Mutations in a minibinder against an Actinoalloteichus WXG100 protein

The target is a WXG100 family type VII secretion target from Actinoalloteichus, and the sequence used may be one domain of the protein. The site is a largely helical surface on which nonpolar side chains lie among charged and polar ones. The binder has 63 residues and three helices. All structures and binding outcomes here are computed, not measured.

Target sequence: MRPVFSYADGEGEMSQQTRLTPAELRATAGRHDSEADSLNRERQRVQGEVSALVSGNSGALINTLKRVHEQWDGEFARIEQKLREMAEQVRNSANKLESTDETSGQDLMNVGNQGNPYAGML

Starting binder sequence: MRLTEFFREIFKELLELAKKIRKSPNGKKWKKLLKEYIRLMERRFKNFKEFYGDPDAFFFIFI

Here is the predicted structure of the unmutated complex.
């Protein structure tokens, strides 16, 4: 139990509890998704230009270009997946907070005991 | 912010170069620009692996 109103034992936990509501958590998750979407749109613009370049040409340099882009695509896909996973974790925290609040007003105070900023967001 | 800014700058640089390559006649200039594009990608990939290719890279997403 960690009341959002005070940190009676002198810890900074109140700042996390009082700053994050379900709506604020969902907005944060939405921003992560929007960042991933924006990066994907920019990547797709580059891919369009490169695809046109590749389909109209051949040779050793074009083969090298294809290889380097394939390598990059793999790394970017990993990063996008991580951004999406973080957004989902933040949304799950918002859902948990909202469900706990509906069941009992006291459960808003569960912040995983140690101030993990996203665990048990209350 | 830092990771997304890193990618945004890379895609901007690559897009500008790709457009220049497509507008260049096939020949010496075209090959020079294509080599420049490949070098840019290889350099950025190396920098990415050095700074963002491990679990701690998430630290830079939340600023």
């Amino acid at each position: 139990m960690r009341p959002v109103f005070s940190y009676a034992d002198g810890e900074g936990e109140m700042s996390q509890q009082t700053r994050l509501t379900p709506a604020e958590l969902r907005a944060t998750a939405g921003r992560h998704d929007s960042e991933a979407d924006s990066l994907n749109r920019e990547r797709q613009r580059v891919q369009g230009e490169v695809s046109a370049l590749v389909s109209g040409n051949s040779g050793a340099l074009i083969n090298t270009l294809k290889r380097v882009h394939e390598q990059w695509d793999g790394e970017f896909a990993r990063i996008e997946q991580k951004l999406r996973e973080m957004a989902e974790q933040v949304r799950n925290s918002a859902n948990k907070l909202e469900s706990t609040d509906e069941t009992s007003g006291q459960d808003l105070m569960n912040v995983g005991n140690q101030g993990n900023p996203y665990a048990g967001m209350l | 912010m830092r990771l997304t800014e890193f990618f945004r700058e890379i895609f901007k640089e690559l897009l500008e170069l790709a457009k220049k390559i497509r507008k260049s006649p096939n020949g010496k200039k075209w090959k020079k620009l294509l080599k420049e594009y490949i070098r840019l990608m290889e350099r950025r990939f190396k920098n990415f692996k050095e700074f963002y290719g491990d679990p701690d890279a998430f630290f830079f997403i939340f600023i």

Each round applies mutations to the current lead, initially the starting binder, and is judged against it.

Round 1 changes I to L at position 21 and F to W at position 45, and the binder carrying them is probably much weaker than the current lead. Binder L21 still meets target L53, and the larger W45 keeps target Q71, W72 and E75. Elsewhere, binder F11 loses target V46 and binder K19 loses target E49. The mutated residues' own contacts do not explain so large a drop.

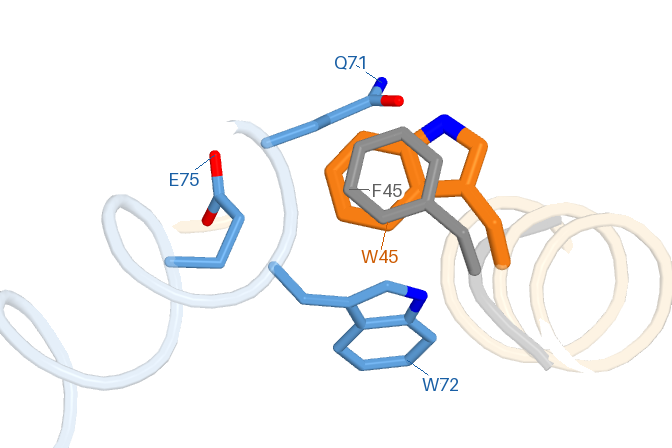
F to W at binder position 45 beside target Q71, W72 and E75, with the old side chain gray, the new one orange and target residues blue. These views use one predicted model apiece and draw its polar contacts as dashes; a bond that most other predictions lack is treated as absent in the text.

In the round 2 variant, M to Y at position 41 and F to A at position 62, the predicted hold on the target is weaker. Binder Y41 adds target L65 and a hydrogen bond to H69, but lacks methionine's backbone hydrogen bond with W72. Alanine gives up the ring's contacts with target H32 and M86, and the salt bridge from binder R8 to target E42 disappears. These losses may outweigh the additions.

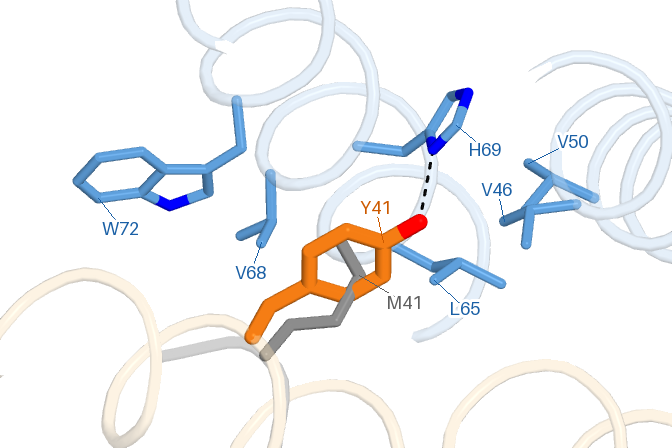
M to Y at binder position 41, with target L65, V68, H69 and W72.

The round 3 changes, R to K at position 22 and F to W at position 62, are predicted to hurt binding. Lysine preserves the salt bridge to target E49 but not arginine's packing against E49, A52 and L53. Binder W62 trades target H32 and M86 for K82 and L83. Keeping the charge is apparently not enough, though either mutation could be responsible.

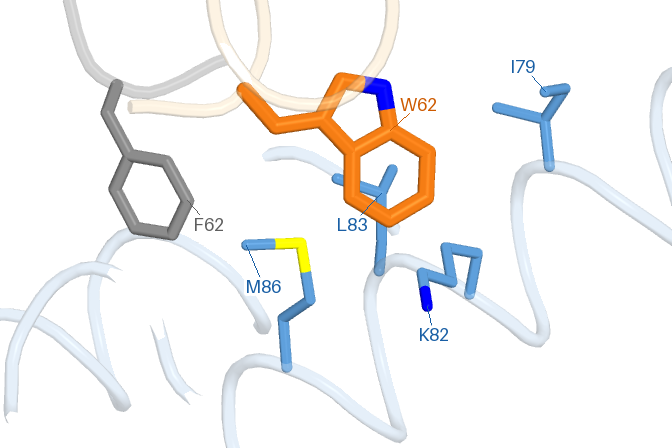
F to W at binder position 62, with the old binder overlaid on the new pose near target K82, L83 and M86.

Carrying F to L at both positions 7 and 48, the round 4 binder is probably stronger than the current lead. Binder L7 retains target L39, W72 and I79 while releasing F76, and L48 retains W72, E75 and I79. Leucines may fit around target W72 and I79 more comfortably than rigid rings, although no added contact accounts for the gain. This variant becomes the current lead.

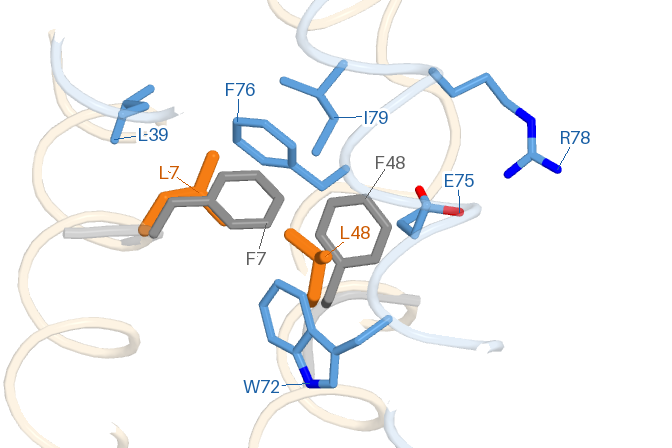
F to L at binder positions 7 and 48, with target L39, W72, E75, F76 and I79.

With T to I at position 4 and M to Q at position 41 in round 5, the modelled hold is much weaker. Binder I4 touches target E35 and L39, as threonine did. Binder Q41 stays against target V68, H69 and W72, but exchanges the backbone hydrogen bond with W72 for a hydrogen bond to H69. Binder Y37 meanwhile loses both its packing and its hydrogen bond with that histidine, suggesting competition for it.

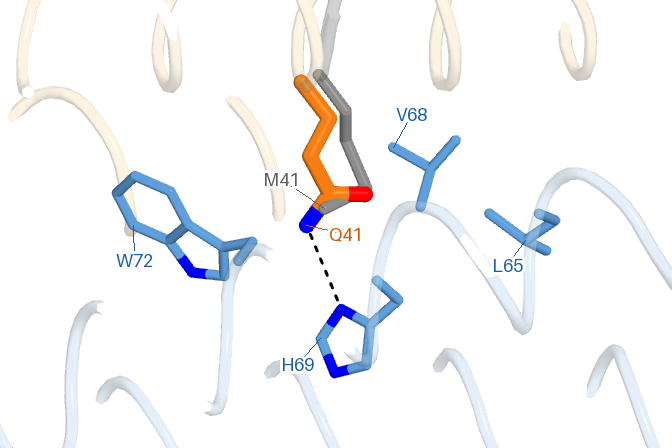
M to Q at binder position 41, with target V68, H69 and W72.

Round 6, W to F at position 30 and I to S at position 61, is predicted to be about neutral for binding. The smaller ring at 30 keeps target N57 and exchanges I62 for L53, plausibly an even trade. Neither residue at binder position 61 makes lasting contact with the target. The current lead is kept.

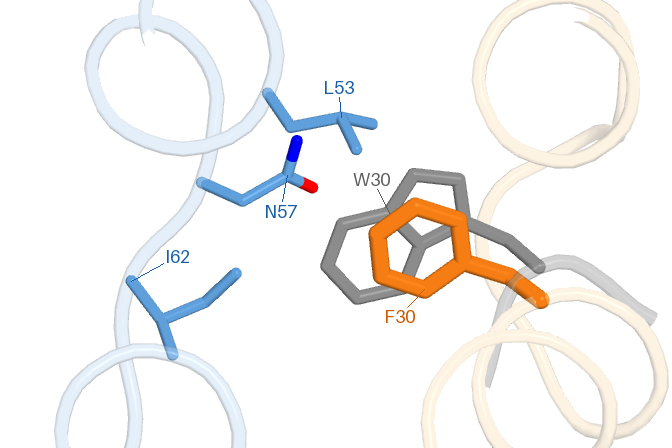
W to F at binder position 30, with target L53, N57 and I62.

Round 7 combines W to F at position 30 with M to Q at position 41, giving what is probably a much weaker binder. Here binder F30 touches only target N57. Binder Q41 leaves target W72 and hydrogen bonds to H69, which binder Y37 again loses. Because F30 was tolerated in round 6, suspicion falls on glutamine or on the combination.

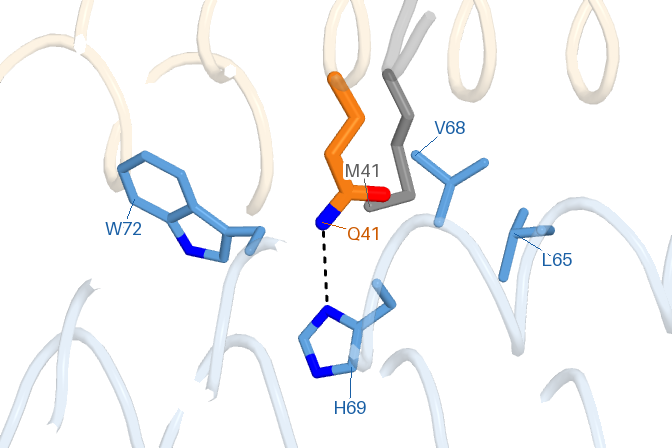
M to Q at binder position 41, near target L65, V68, H69 and W72.

In the round 8 variant, Y to S at position 37 and E to Y at position 42, the computed hold is much weaker. Binder Y37 lay against target V50, L65 and H69 and hydrogen bonded to the histidine, whereas the short serine reaches none of them. Binder Y42 merely keeps glutamate's contact with target V68. Losing a side chain that serves both nonpolar and polar partners is the likelier cause.

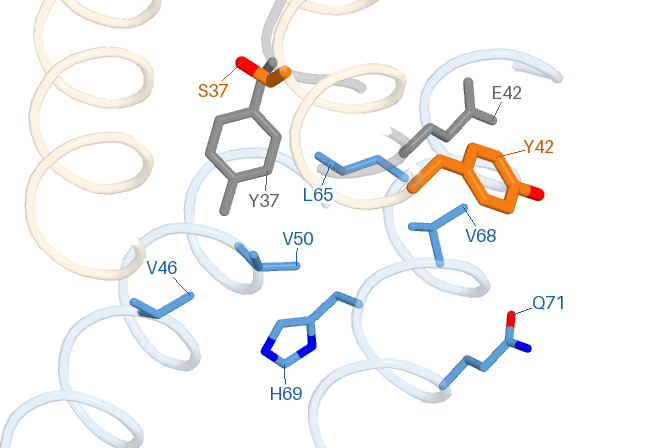
Y to S at binder position 37 and E to Y at position 42, with target V50, L65, V68 and H69.

The round 9 changes, R to N at position 22 and P to L at position 55, are predicted to help binding. Asparagine replaces the salt bridge with hydrogen bonds to the side chain and backbone of target E49, and still touches L53. Proline only grazed target E75, whereas L55 rests on I79, R78 and K82, whose long side chains offer nonpolar surface. Binder R2 also gains target G120 and L122, and binder T4 forms a backbone hydrogen bond with L122. Either mutation may contribute, and both enter the current lead.

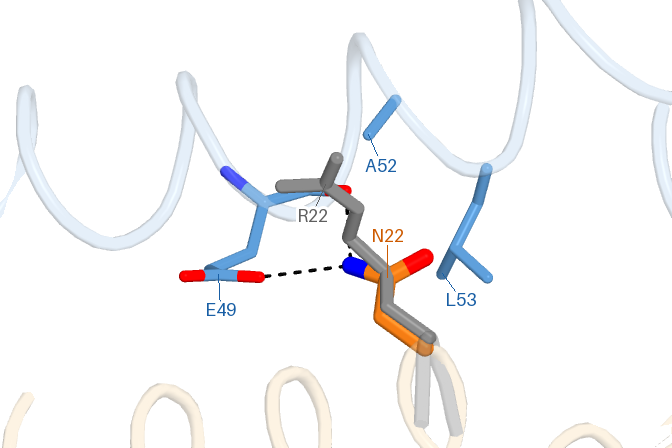
R to N at binder position 22, with target E49, A52 and L53.

Carrying F to V at position 11 and M to Q at position 41, the round 10 binder is probably weaker than the current lead. Binder F11 spanned target L39, E42, R43, V46 and F76, but valine reaches only E42 and F76, presumably leaving that patch underfilled. Binder Q41 lacks the backbone hydrogen bond with target W72, and binder Y37 again parts from target H69.

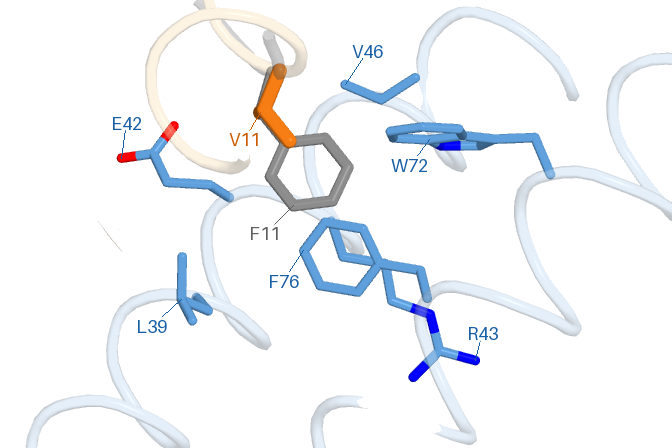
F to V at binder position 11, with target L39, E42, R43, V46 and F76.

With L to P at position 14 and F to P at position 60 in round 11, the predicted hold is much weaker. Position 14 loses target V46 and only brushes W72, while position 60 has no stable contact before or after. The binder shifts, and its R2 and T4 lose their links to the target's C-terminal tail. Both prolines fall in helices and cannot donate a backbone hydrogen bond, so helix distortion is a plausible cause.

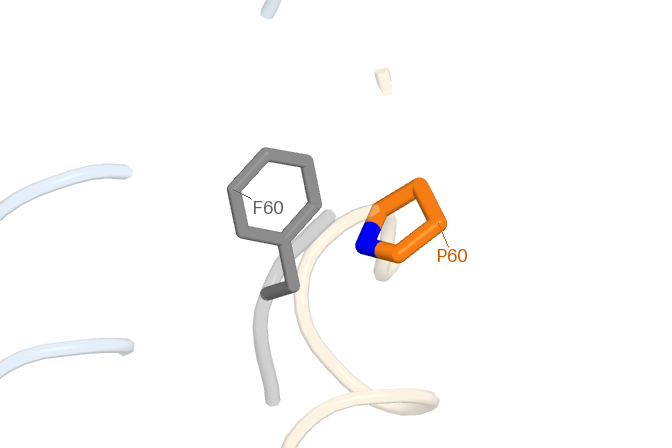
F to P at binder position 60, with the old binder overlaid on the new pose and no target residue near enough to show.

Round 12, I to W at position 10 and L to V at position 34, is expected to hurt binding. Position 10 still meets target W72, and position 34 still meets L61 and L65, but binder T4 loses its hydrogen bonds to target L122. Tryptophan may crowd its site, or the shorter valine may fill less well; the contacts do not settle which.

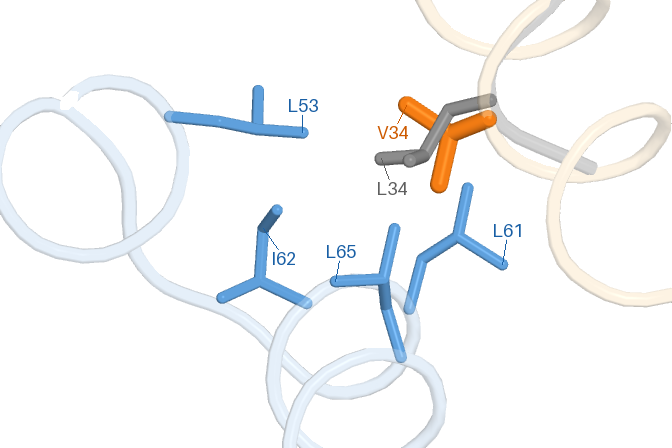
L to V at binder position 34, with target L61 and L65.

Round 13 introduces Y to L at position 37 and F to I at position 45, and the binder is probably weaker. Binder L37 keeps target L65 but loses V50 and H69, and I45 keeps Q71 and W72 but loses E75. The binder shifts and sheds contacts with the target's tail. Like serine, leucine seems unable to replace tyrosine's reach and hydrogen bond.

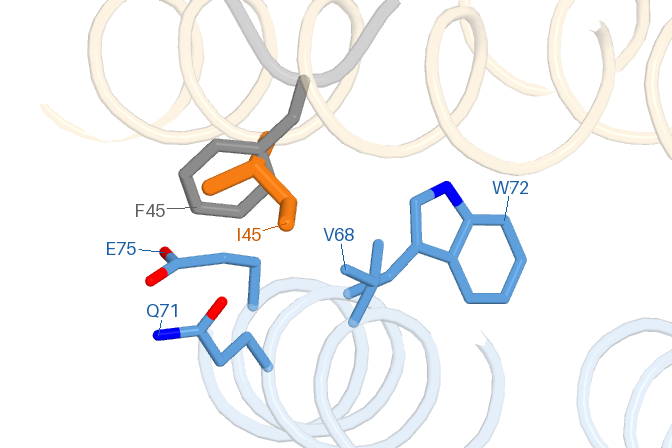
F to I at binder position 45, with target Q71, W72 and E75.

In the round 14 variant, M to Q at position 41 and I to S at position 61, the predicted hold is essentially unchanged. Binder Q41 packs against target V68, H69 and W72 without the backbone hydrogen bond, and serine drops the contact I61 now makes with target Y118. Binder Y37 loses its hydrogen bond to target H69 here too, so neither that loss nor glutamine is always costly. New contacts, from binder L7 to target F76 and binder L34 to target I62, may compensate. The current lead stays.

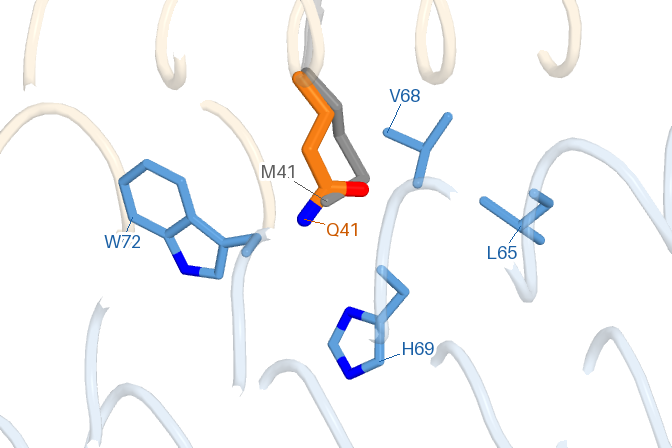
M to Q at binder position 41, beside target V68, H69 and W72.

The round 15 changes, F to A at position 11 and N to Q at position 26, are predicted to hurt binding greatly. Alanine retains only target F76, and binder R2 and T4 lose links to the target's tail. Glutamine preserves the hydrogen bond to target N57. Together with round 10, this suggests that position 11 needs a large side chain.

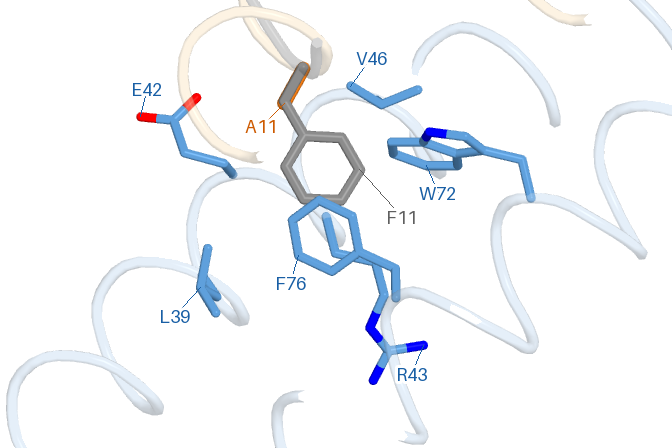
F to A at binder position 11, with target L39, E42, R43, V46 and F76.

Carrying W to Y at position 30 and I to M at position 38, the round 16 binder is probably much weaker than the current lead. Binder Y30 gains a hydrogen bond to target N57 but loses I62, while M38 keeps L61, T64 and L65. Contacts from binder R2 and T4 to the target's tail also go. The modest local differences leave the size of the decline unexplained.

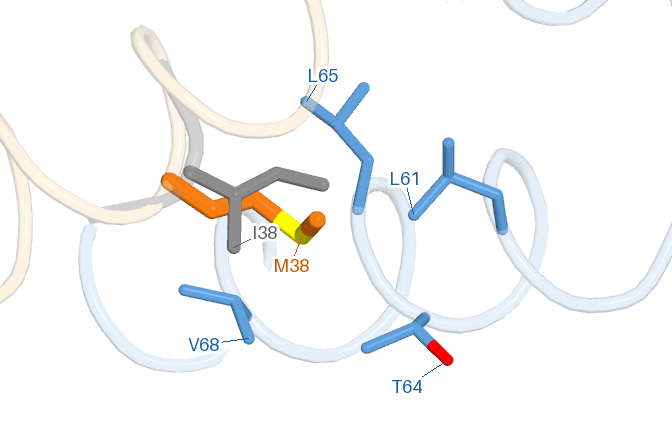
I to M at binder position 38, with target L61, T64 and L65.

With L to M at position 48 and F to V at position 58 in round 17, the modelled hold is weaker. Methionine keeps target W72 and I79 and adds E75. Valine loses the ring's packing against target M121 and L122, and binder R2 and T4 also lose links there, suggesting that F58 helps secure the tail.

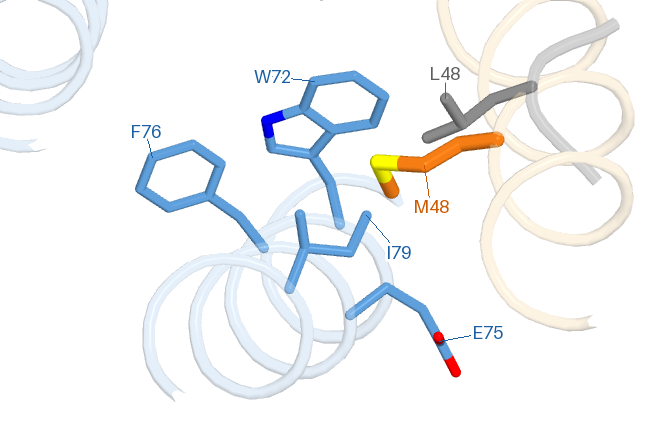
L to M at binder position 48, with target W72, E75 and I79.

The best design overall is that of round 9, which is predicted to bind far better than the starting binder. It carries F to L at positions 7 and 48, R to N at position 22 and P to L at position 55.

Final binder sequence: MRLTEFLREIFKELLELAKKINKSPNGKKWKKLLKEYIRLMERRFKNLKEFYGDLDAFFFIFI

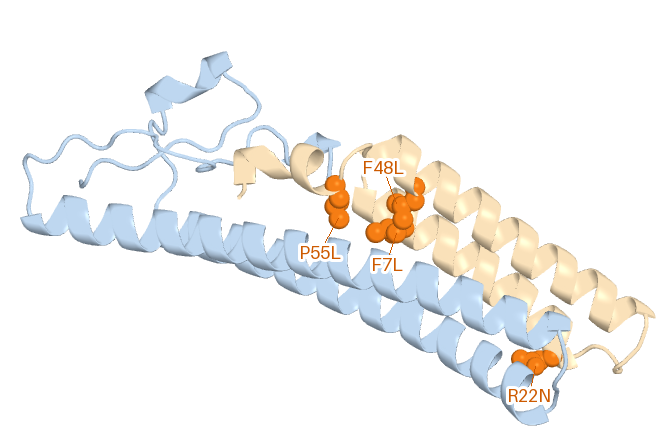
The final complex, with the target pale blue, the binder pale orange and side chains that differ from the start as orange spheres.

Because mutations came in pairs, preferences at single positions remain inferences. The predictions favor a large ring at binder position 11, across target L39, V46 and F76, and tyrosine at 37, reaching target V50, L65 and H69. Around target W72 and I79 they favor leucines at 7 and 48, with F45 and M41 retained; glutamine at 41 is tolerated in only one pairing. They also favor asparagine at 22 for hydrogen bonding to target E49, together with leucine at 55 against target R78, I79 and K82. Binder W30, L34 and I38 cover the nonpolar patch around target L61, I62 and L65, while binder R2, T4 and F58 engage the tail at L122. The predictions argue against shrinking positions 11, 37 or 58, putting prolines at helical positions 14 and 60, and assuming that a larger ring at 10, 45 or 62 will grip better.